# Tuning a nanobody against thioredoxin

The target was thioredoxin, a small redox protein that reduces disulfides in other proteins. The site was a patch made mostly of loops, around the tryptophan beside its active-site cysteines.

Target sequence: MAHKAIELTDANFEEIINSDKPVLVDFWAEWCGPCRMVGPVVEELAGDYEGRVVVGKVDVDANPQTSAKFGIRSIPTLLVFKNGQVVDKQVGAVPKNVLAQKLDGQLA

Starting nanobody: QLQLVESGGGLVQAGGSMRLSCAASRNIIDYVVGWHRQAPGKQRELVAKIDGTVPSYADSVKGRFTISRDNTKNTVYLQMNSLKVEDTAVYYCAALSLGSGELYWGQGTQVTVSS

This is the structural model for those sequences.
Amino acid sequence: MAHKAIELTDANFEEIINSDKPVLVDFWAEWCGPCRMVGPVVEELAGDYEGRVVVGKVDVDANPQTSAKFGIRSIPTLLVFKNGQVVDKQVGAVPKNVLAQKLDGQLA
Amino acid sequence: QLQLVESGGGLVQAGGSMRLSCAASRNIIDYVVGWHRQAPGKQRELVAKIDGTVPSYADSVKGRFTISRDNTKNTVYLQMNSLKVEDTAVYYCAALSLGSGELYWGQGTQVTVSS
């Protein structure tokens, strides 16, 4: 399966969120059931918004510094960044259209 | 708010055994509890988890490590036998809420296995 969402890590996170495009970030872990349901939705959004929104995933098991910096206390959590700043947040699994609406709001 | 405190780490000779404890500040019956480790220069990895009474293990520790829980003491244990130098790491306890997805981490305990 081709993965269009990029892997974000403690090493590259700051560079990526300072993109000139909005950035959607999915905070997840392998042992989290609802996270596995959100992952495919995030991959679809990466495809749908290719060239307009950067879509990435952070494995919180592997990347404790990024998770701590943004106070990620539950997973899945999705953050939307614009110019390096959090501009929207979704806690918990939601349908694709909810996330798409948030992204569309940042592209206007 | 859930606090997790790991204990039991230290120095042990290869082939030896050690038991880690993760004491929770309140009832953890509705949590999946995992032990993770981070070796120098490596990413943090899940080594064992317990969901209710059902344990699971990473391949690298199967047959050597045993996770168990005592809900009356709000404590999860990791029994580590036949330790190898490769098991040297900081070991972290984590709890993931089955209902809300809330995720809590302990501060970690160092395990050092010497040859």

Numbering runs sequentially along each chain and follows no antibody scheme. All structures, and every verdict on whether a swap helped or hurt, were computed rather than measured.

In the starting model, nanobody residues Val32, His36, Leu46, Ala94, Leu96 and Leu103 surrounded target Trp31. The framework also reached target Asp61, Ala62 and Pro64, while CDR3 paired its backbone with that of target Arg73 and Ile75. Each round changed the nanobody, starting from the best design so far, the current lead.

## Round 1: position 94

The first swap put lysine in place of Ala94, a CDR3 residue resting against target Trp31. The predicted effect was strongly negative, and the starting design remained the current lead. No reliable bound arrangement emerged, probably because a long, charged side chain could not fit where a methyl group had met the indole ring.

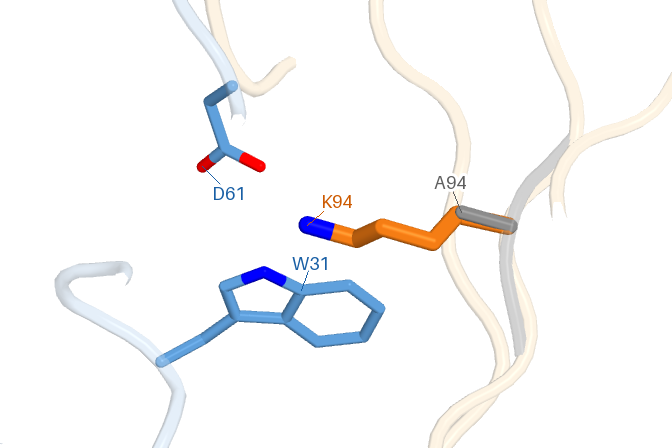
Lysine (orange) in place of Ala94 (gray), overlaid on the earlier design's pose, with target Trp31 and Asp61 in blue. Here and below, any dashes link polar atoms that lie close in one sampled model; the description keeps to bonds found in a majority of the models.

## Round 2: position 33

Isoleucine went in place of Val33, a CDR1 residue that only grazed target Trp31. Predicted binding was essentially unchanged, and valine stayed. Isoleucine made the same marginal contact, suggesting that its extra carbon had little to work with.

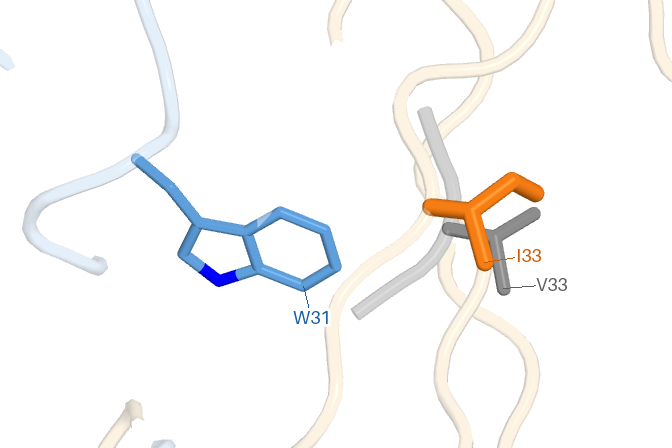
Isoleucine in place of Val33, with target Trp31.

## Round 3: position 51

This round tried glutamate in place of Asp51, a CDR2 residue with no lasting target contact. The swap was predicted to strengthen binding greatly, and the variant became the current lead. Glutamate found no consistent partner either, and nanobody Glu102 lost its packing against target Ser74, so the contacts did not explain the gain.

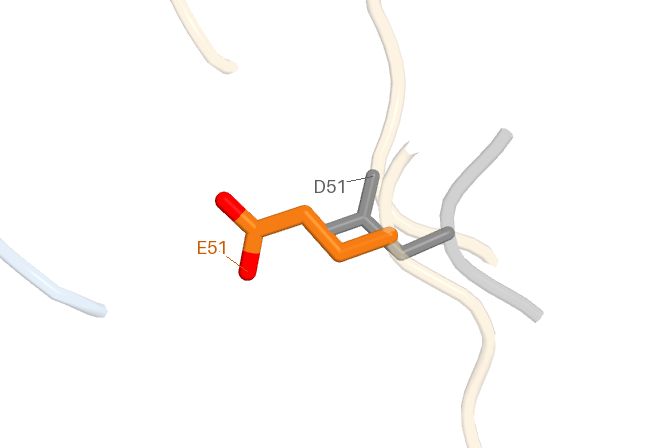
Glutamate in place of Asp51, with no target residue near enough to show.

## Round 4: positions 94 and 96

Arginine in place of Ala94 came with valine in place of Leu96. Both original residues touched target Trp31, and the leucine also reached target Cys32 and Ile75. The pair was expected to reduce affinity sharply and was dropped. The nanobody could not be placed with confidence. Arginine may have crowded the tryptophan, valine may have fallen short of leucine's partners, or both.

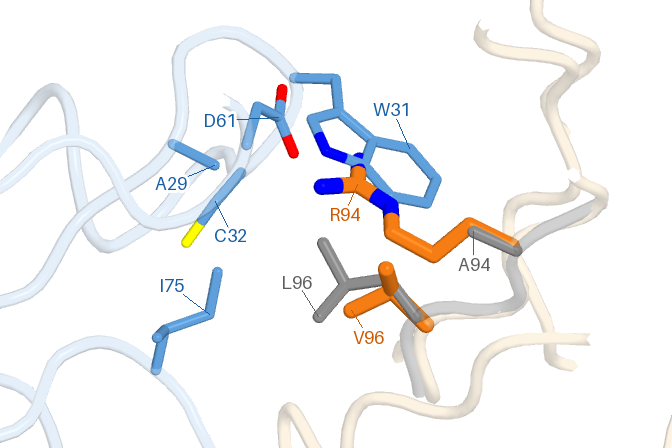
Arginine in place of Ala94 and valine in place of Leu96, overlaid on the earlier pose near target Trp31, Cys32, Asp61 and Ile75.

## Round 5: positions 32 and 101

Next came isoleucine in place of Val32, which leaned on target Trp31, and glutamine in place of Gly101, whose backbone hydrogen-bonded to that of target Ile75. Together they were predicted to destabilize the complex severely, so the current lead stood. Both contacts survived, and glutamine added packing against target Pro34. Extra bulk may have strained the fit, though neither swap could be singled out.

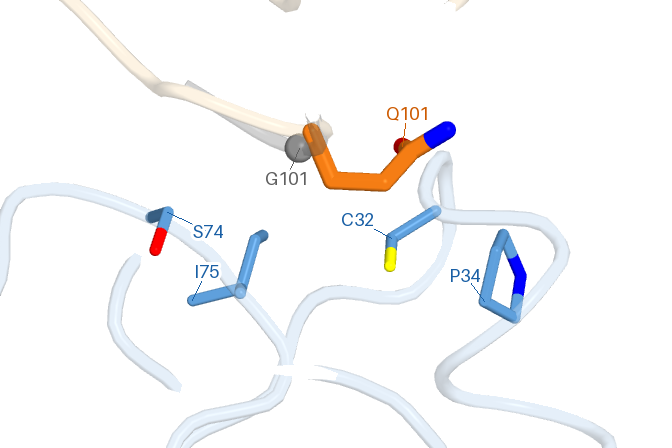
Glutamine in place of Gly101, with target Cys32, Pro34, Ser74 and Ile75.

## Round 6: position 32

Leucine was tested in place of Val32, the CDR1 residue packed against target Trp31. Modelled binding weakened greatly, and the swap was discarded. The variant had no dependable pose. Since leucine is also hydrophobic, its greater length and different branching were the likelier problem.

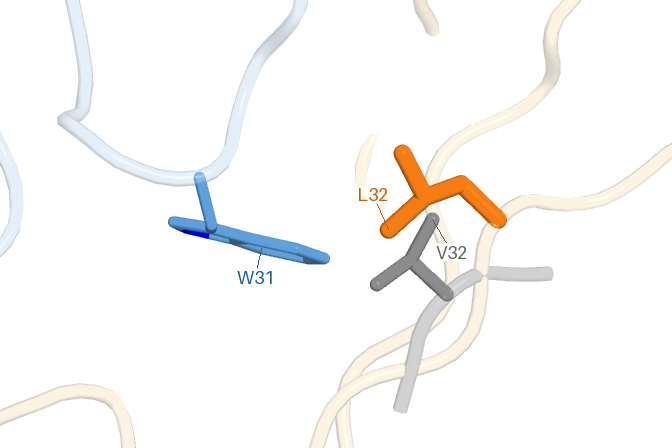
Leucine in place of Val32, beside target Trp31.

## Round 7: position 101

Here the sole swap was tyrosine in place of Gly101, the backbone partner of target Ile75. A large negative effect was predicted, so glycine stayed. Tyrosine preserved the hydrogen bond and touched target Pro34, so lost contacts were not the explanation. The loop may have needed glycine's small size or backbone freedom.

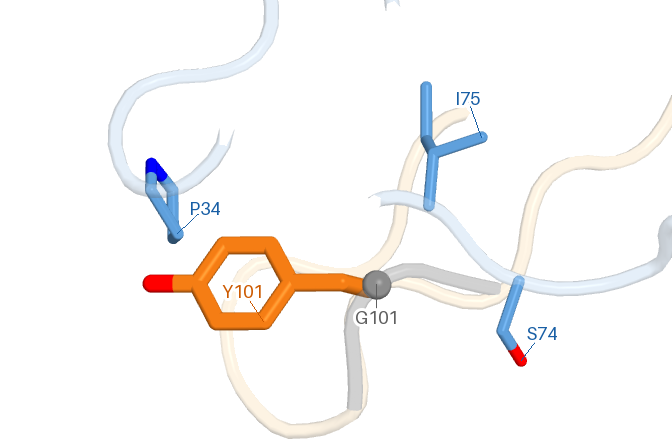
Tyrosine in place of Gly101, with target Pro34, Ser74 and Ile75.

## Round 8: positions 56 and 102

This variant carried glycine in place of Ser56 and aspartate in place of Glu102. The CDR2 serine had no persistent target contact, and the CDR3 glutamate only brushed target Arg73 and Ser74. The combination was expected to enhance affinity, and both swaps entered the current lead.

The new residues engaged the target no more than the old ones had, but nanobody Arg44 gained a hydrogen bond to the backbone of target Val60. A subtle shift in seating may have helped, with either swap or both responsible.

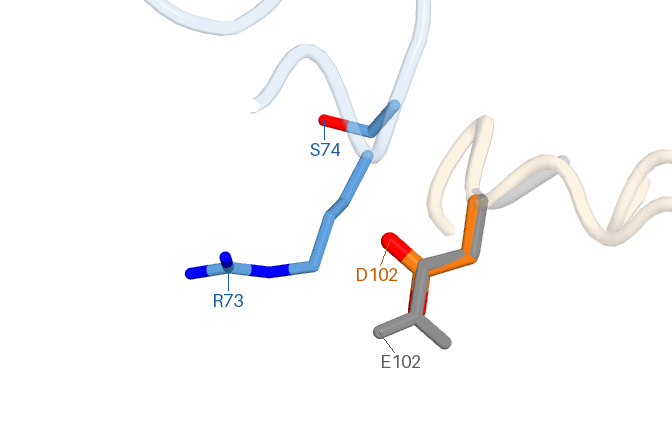
Aspartate in place of Glu102, with target Arg73 and Ser74.

## Round 9: positions 94 and 101

Valine in place of Ala94, against target Trp31, was paired with phenylalanine in place of Gly101, bonded to target Ile75. The pair was predicted to weaken binding greatly and was not kept.

Both contacts persisted, and phenylalanine reached target Pro34, Val91 and Gly92. Nanobody Leu98 met target Pro34, while nanobody Lys49 met target Trp31 but approached the like charge of target Arg36. Meanwhile, nanobody His36 stopped packing against target Asp61, and nanobody Arg44 lost its hydrogen bonds to the target backbone at Val60 and Asp61. The added bulk seemed to buy new packing at the expense of the framework's hold.

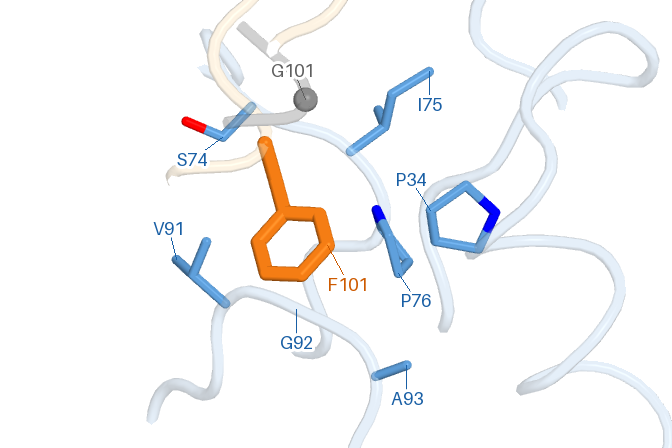
Phenylalanine in place of Gly101, with target residues including Pro34, Ile75, Val91 and Gly92.

## Round 10: positions 94 and 95

Two neighbours changed together, with valine in place of Ala94 and methionine in place of Ala95. The first alanine sat against target Trp31, and the second only skimmed it. Expected affinity fell steeply, and both alanines were retained. No convincing complex was modelled. Crowding near the tryptophan was plausible, but each swap's share was unknown.

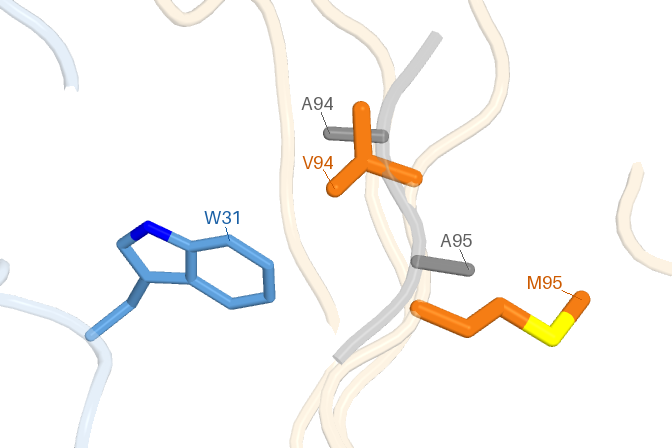
Valine in place of Ala94 and methionine in place of Ala95, with target Trp31.

## Round 11: positions 49 and 101

Phenylalanine went in place of Lys49, a CDR2 residue at the fringe of target Trp31, and threonine in place of Gly101, which paired with target Ile75. The predicted effect was heavily negative, leaving the current lead unchanged. The pose was too uncertain to interpret. Losing glycine could have been enough, given round 7, but the new aromatic ring might also have contributed.

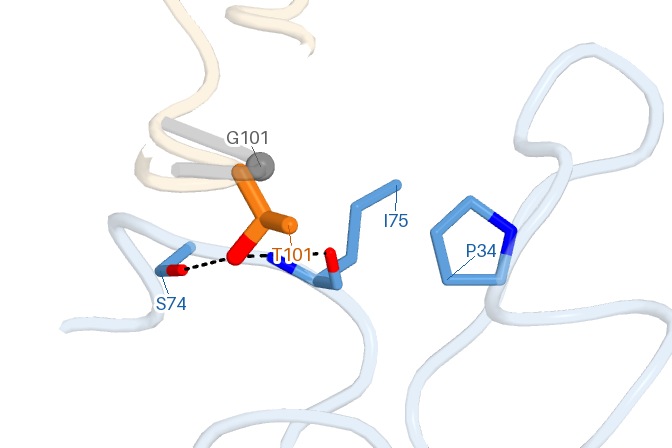
Threonine in place of Gly101, with target Pro34, Ser74 and Ile75.

## Round 12: position 34

Alanine was tried in place of Gly34, a CDR1 residue that scarcely reached target Trp31. This was predicted to stabilize the complex and was carried into the current lead. Alanine packed against that tryptophan, and nanobody His36 gained a hydrogen bond to it. The methyl group probably filled a small gap and helped settle the ring.

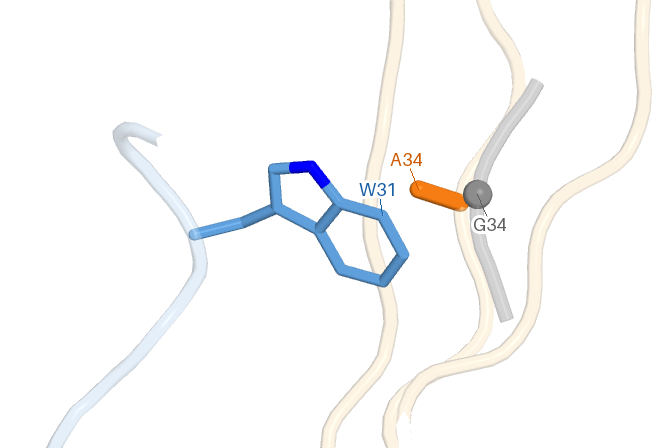
Alanine in place of Gly34, with target Trp31.

## Round 13: position 32

This round put proline in place of Val32, part of the lining around target Trp31. It was expected to reduce affinity and was set aside. Proline still touched the tryptophan, but nanobody Leu46 no longer did.

Elsewhere, nanobody Gln43 gained a hydrogen bond to the backbone of target Ala62, nanobody Glu51 formed a salt bridge with target Arg36, and nanobody Leu98 met target Pro34. These additions apparently could not offset a poorer fit around the tryptophan.

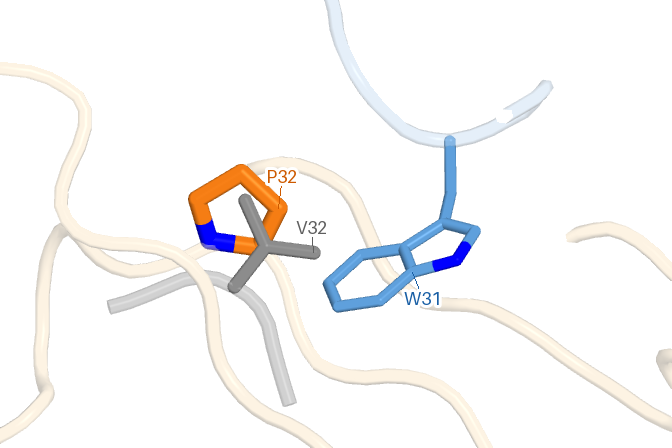
Proline in place of Val32, with target Trp31.

## Round 14: positions 49 and 94

Tyrosine in place of Lys49 accompanied phenylalanine in place of Ala94. The lysine had lightly touched target Trp31, while the alanine lay directly against it. Predicted binding was far weaker, and neither swap was adopted. No trustworthy pose was found. A ring at position 94 may have taken the tryptophan's space, although tyrosine's role was not isolated.

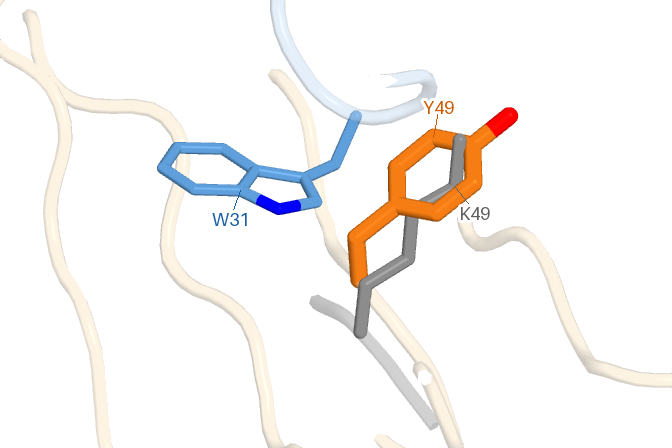
Tyrosine in place of Lys49, with target Trp31.

## Round 15: position 32

Methionine went in place of Val32, again changing a contact with target Trp31. The swap was predicted to destabilize the complex badly, so valine remained. Methionine touched the tryptophan, but nanobody His36 lost its hydrogen bond to that residue and nanobody Leu46 lost its packing there. The longer side chain likely nudged the ring away from those partners.

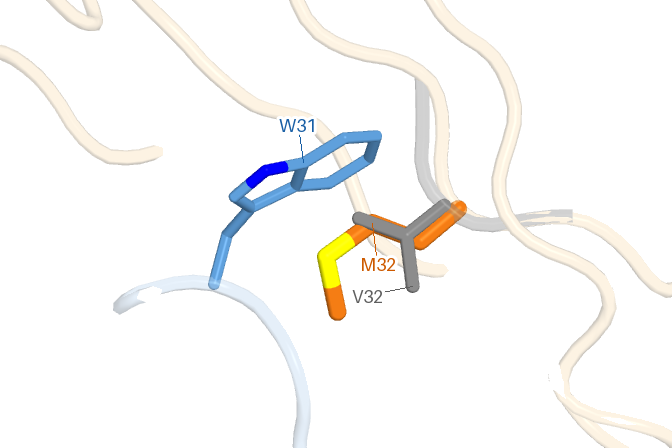
Methionine in place of Val32, with target Trp31.

## Round 16: position 101

Isoleucine was put in place of Gly101, whose contact was its backbone bond to target Ile75. A large drop in affinity was predicted, and the current lead held. The bond remained, isoleucine packed against target Ser74, Ile75 and Val91, and nanobody Leu103 also reached target Ile75. As with tyrosine, extra contact seemed unable to compensate for losing glycine's compactness or flexibility.

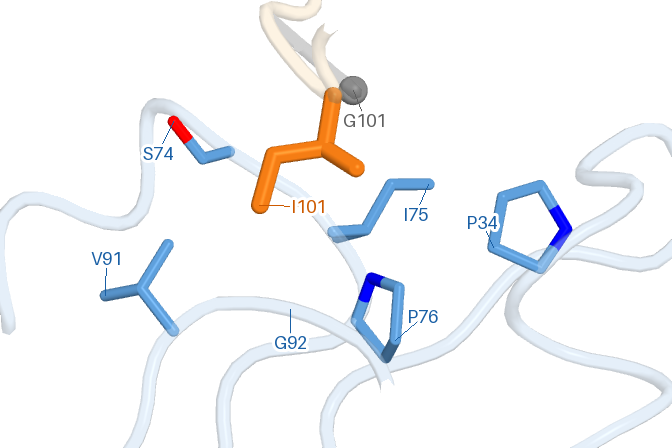
Isoleucine in place of Gly101, with target residues including Ser74, Ile75 and Val91.

## The final design and what this target wants

The best design came from round 12 and was predicted to bind far more strongly than the start. It carried alanine in place of Gly34, glutamate in place of Asp51, glycine in place of Ser56 and aspartate in place of Glu102.

Final nanobody: QLQLVESGGGLVQAGGSMRLSCAASRNIIDYVVAWHRQAPGKQRELVAKIEGTVPGYADSVKGRFTISRDNTKNTVYLQMNSLKVEDTAVYYCAALSLGSGDLYWGQGTQVTVSS

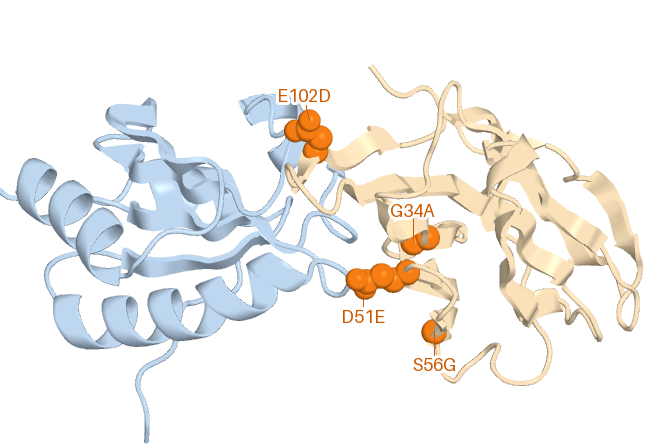
The whole final complex, with thioredoxin pale blue, the nanobody pale orange and side chains that differ from the start as orange spheres.

The predictions favored a snug, mostly hydrophobic pocket for target Trp31, built from nanobody Val32, Ala34, His36, Leu46, Ala94, Leu96 and Leu103. Alanine beat glycine at position 34, valine beat leucine, methionine and proline at 32, and every variant with something larger than alanine at 94 fared far worse, though only lysine was tested alone.

Around that pocket, the favored design held target Asp61 through hydrogen bonds from nanobody His36 and Arg44 and packing from nanobody Trp105, while the backbones of nanobody Gly101 and Leu103 paired with target Ile75 and Arg73. In the nanobody's periphery, the predictions preferred Glu51, and Gly56 together with Asp102, for reasons that stayed unclear. Above all, they favored keeping glycine at 101 and avoiding added bulk at 32 and 94, even when a variant offered new contacts elsewhere.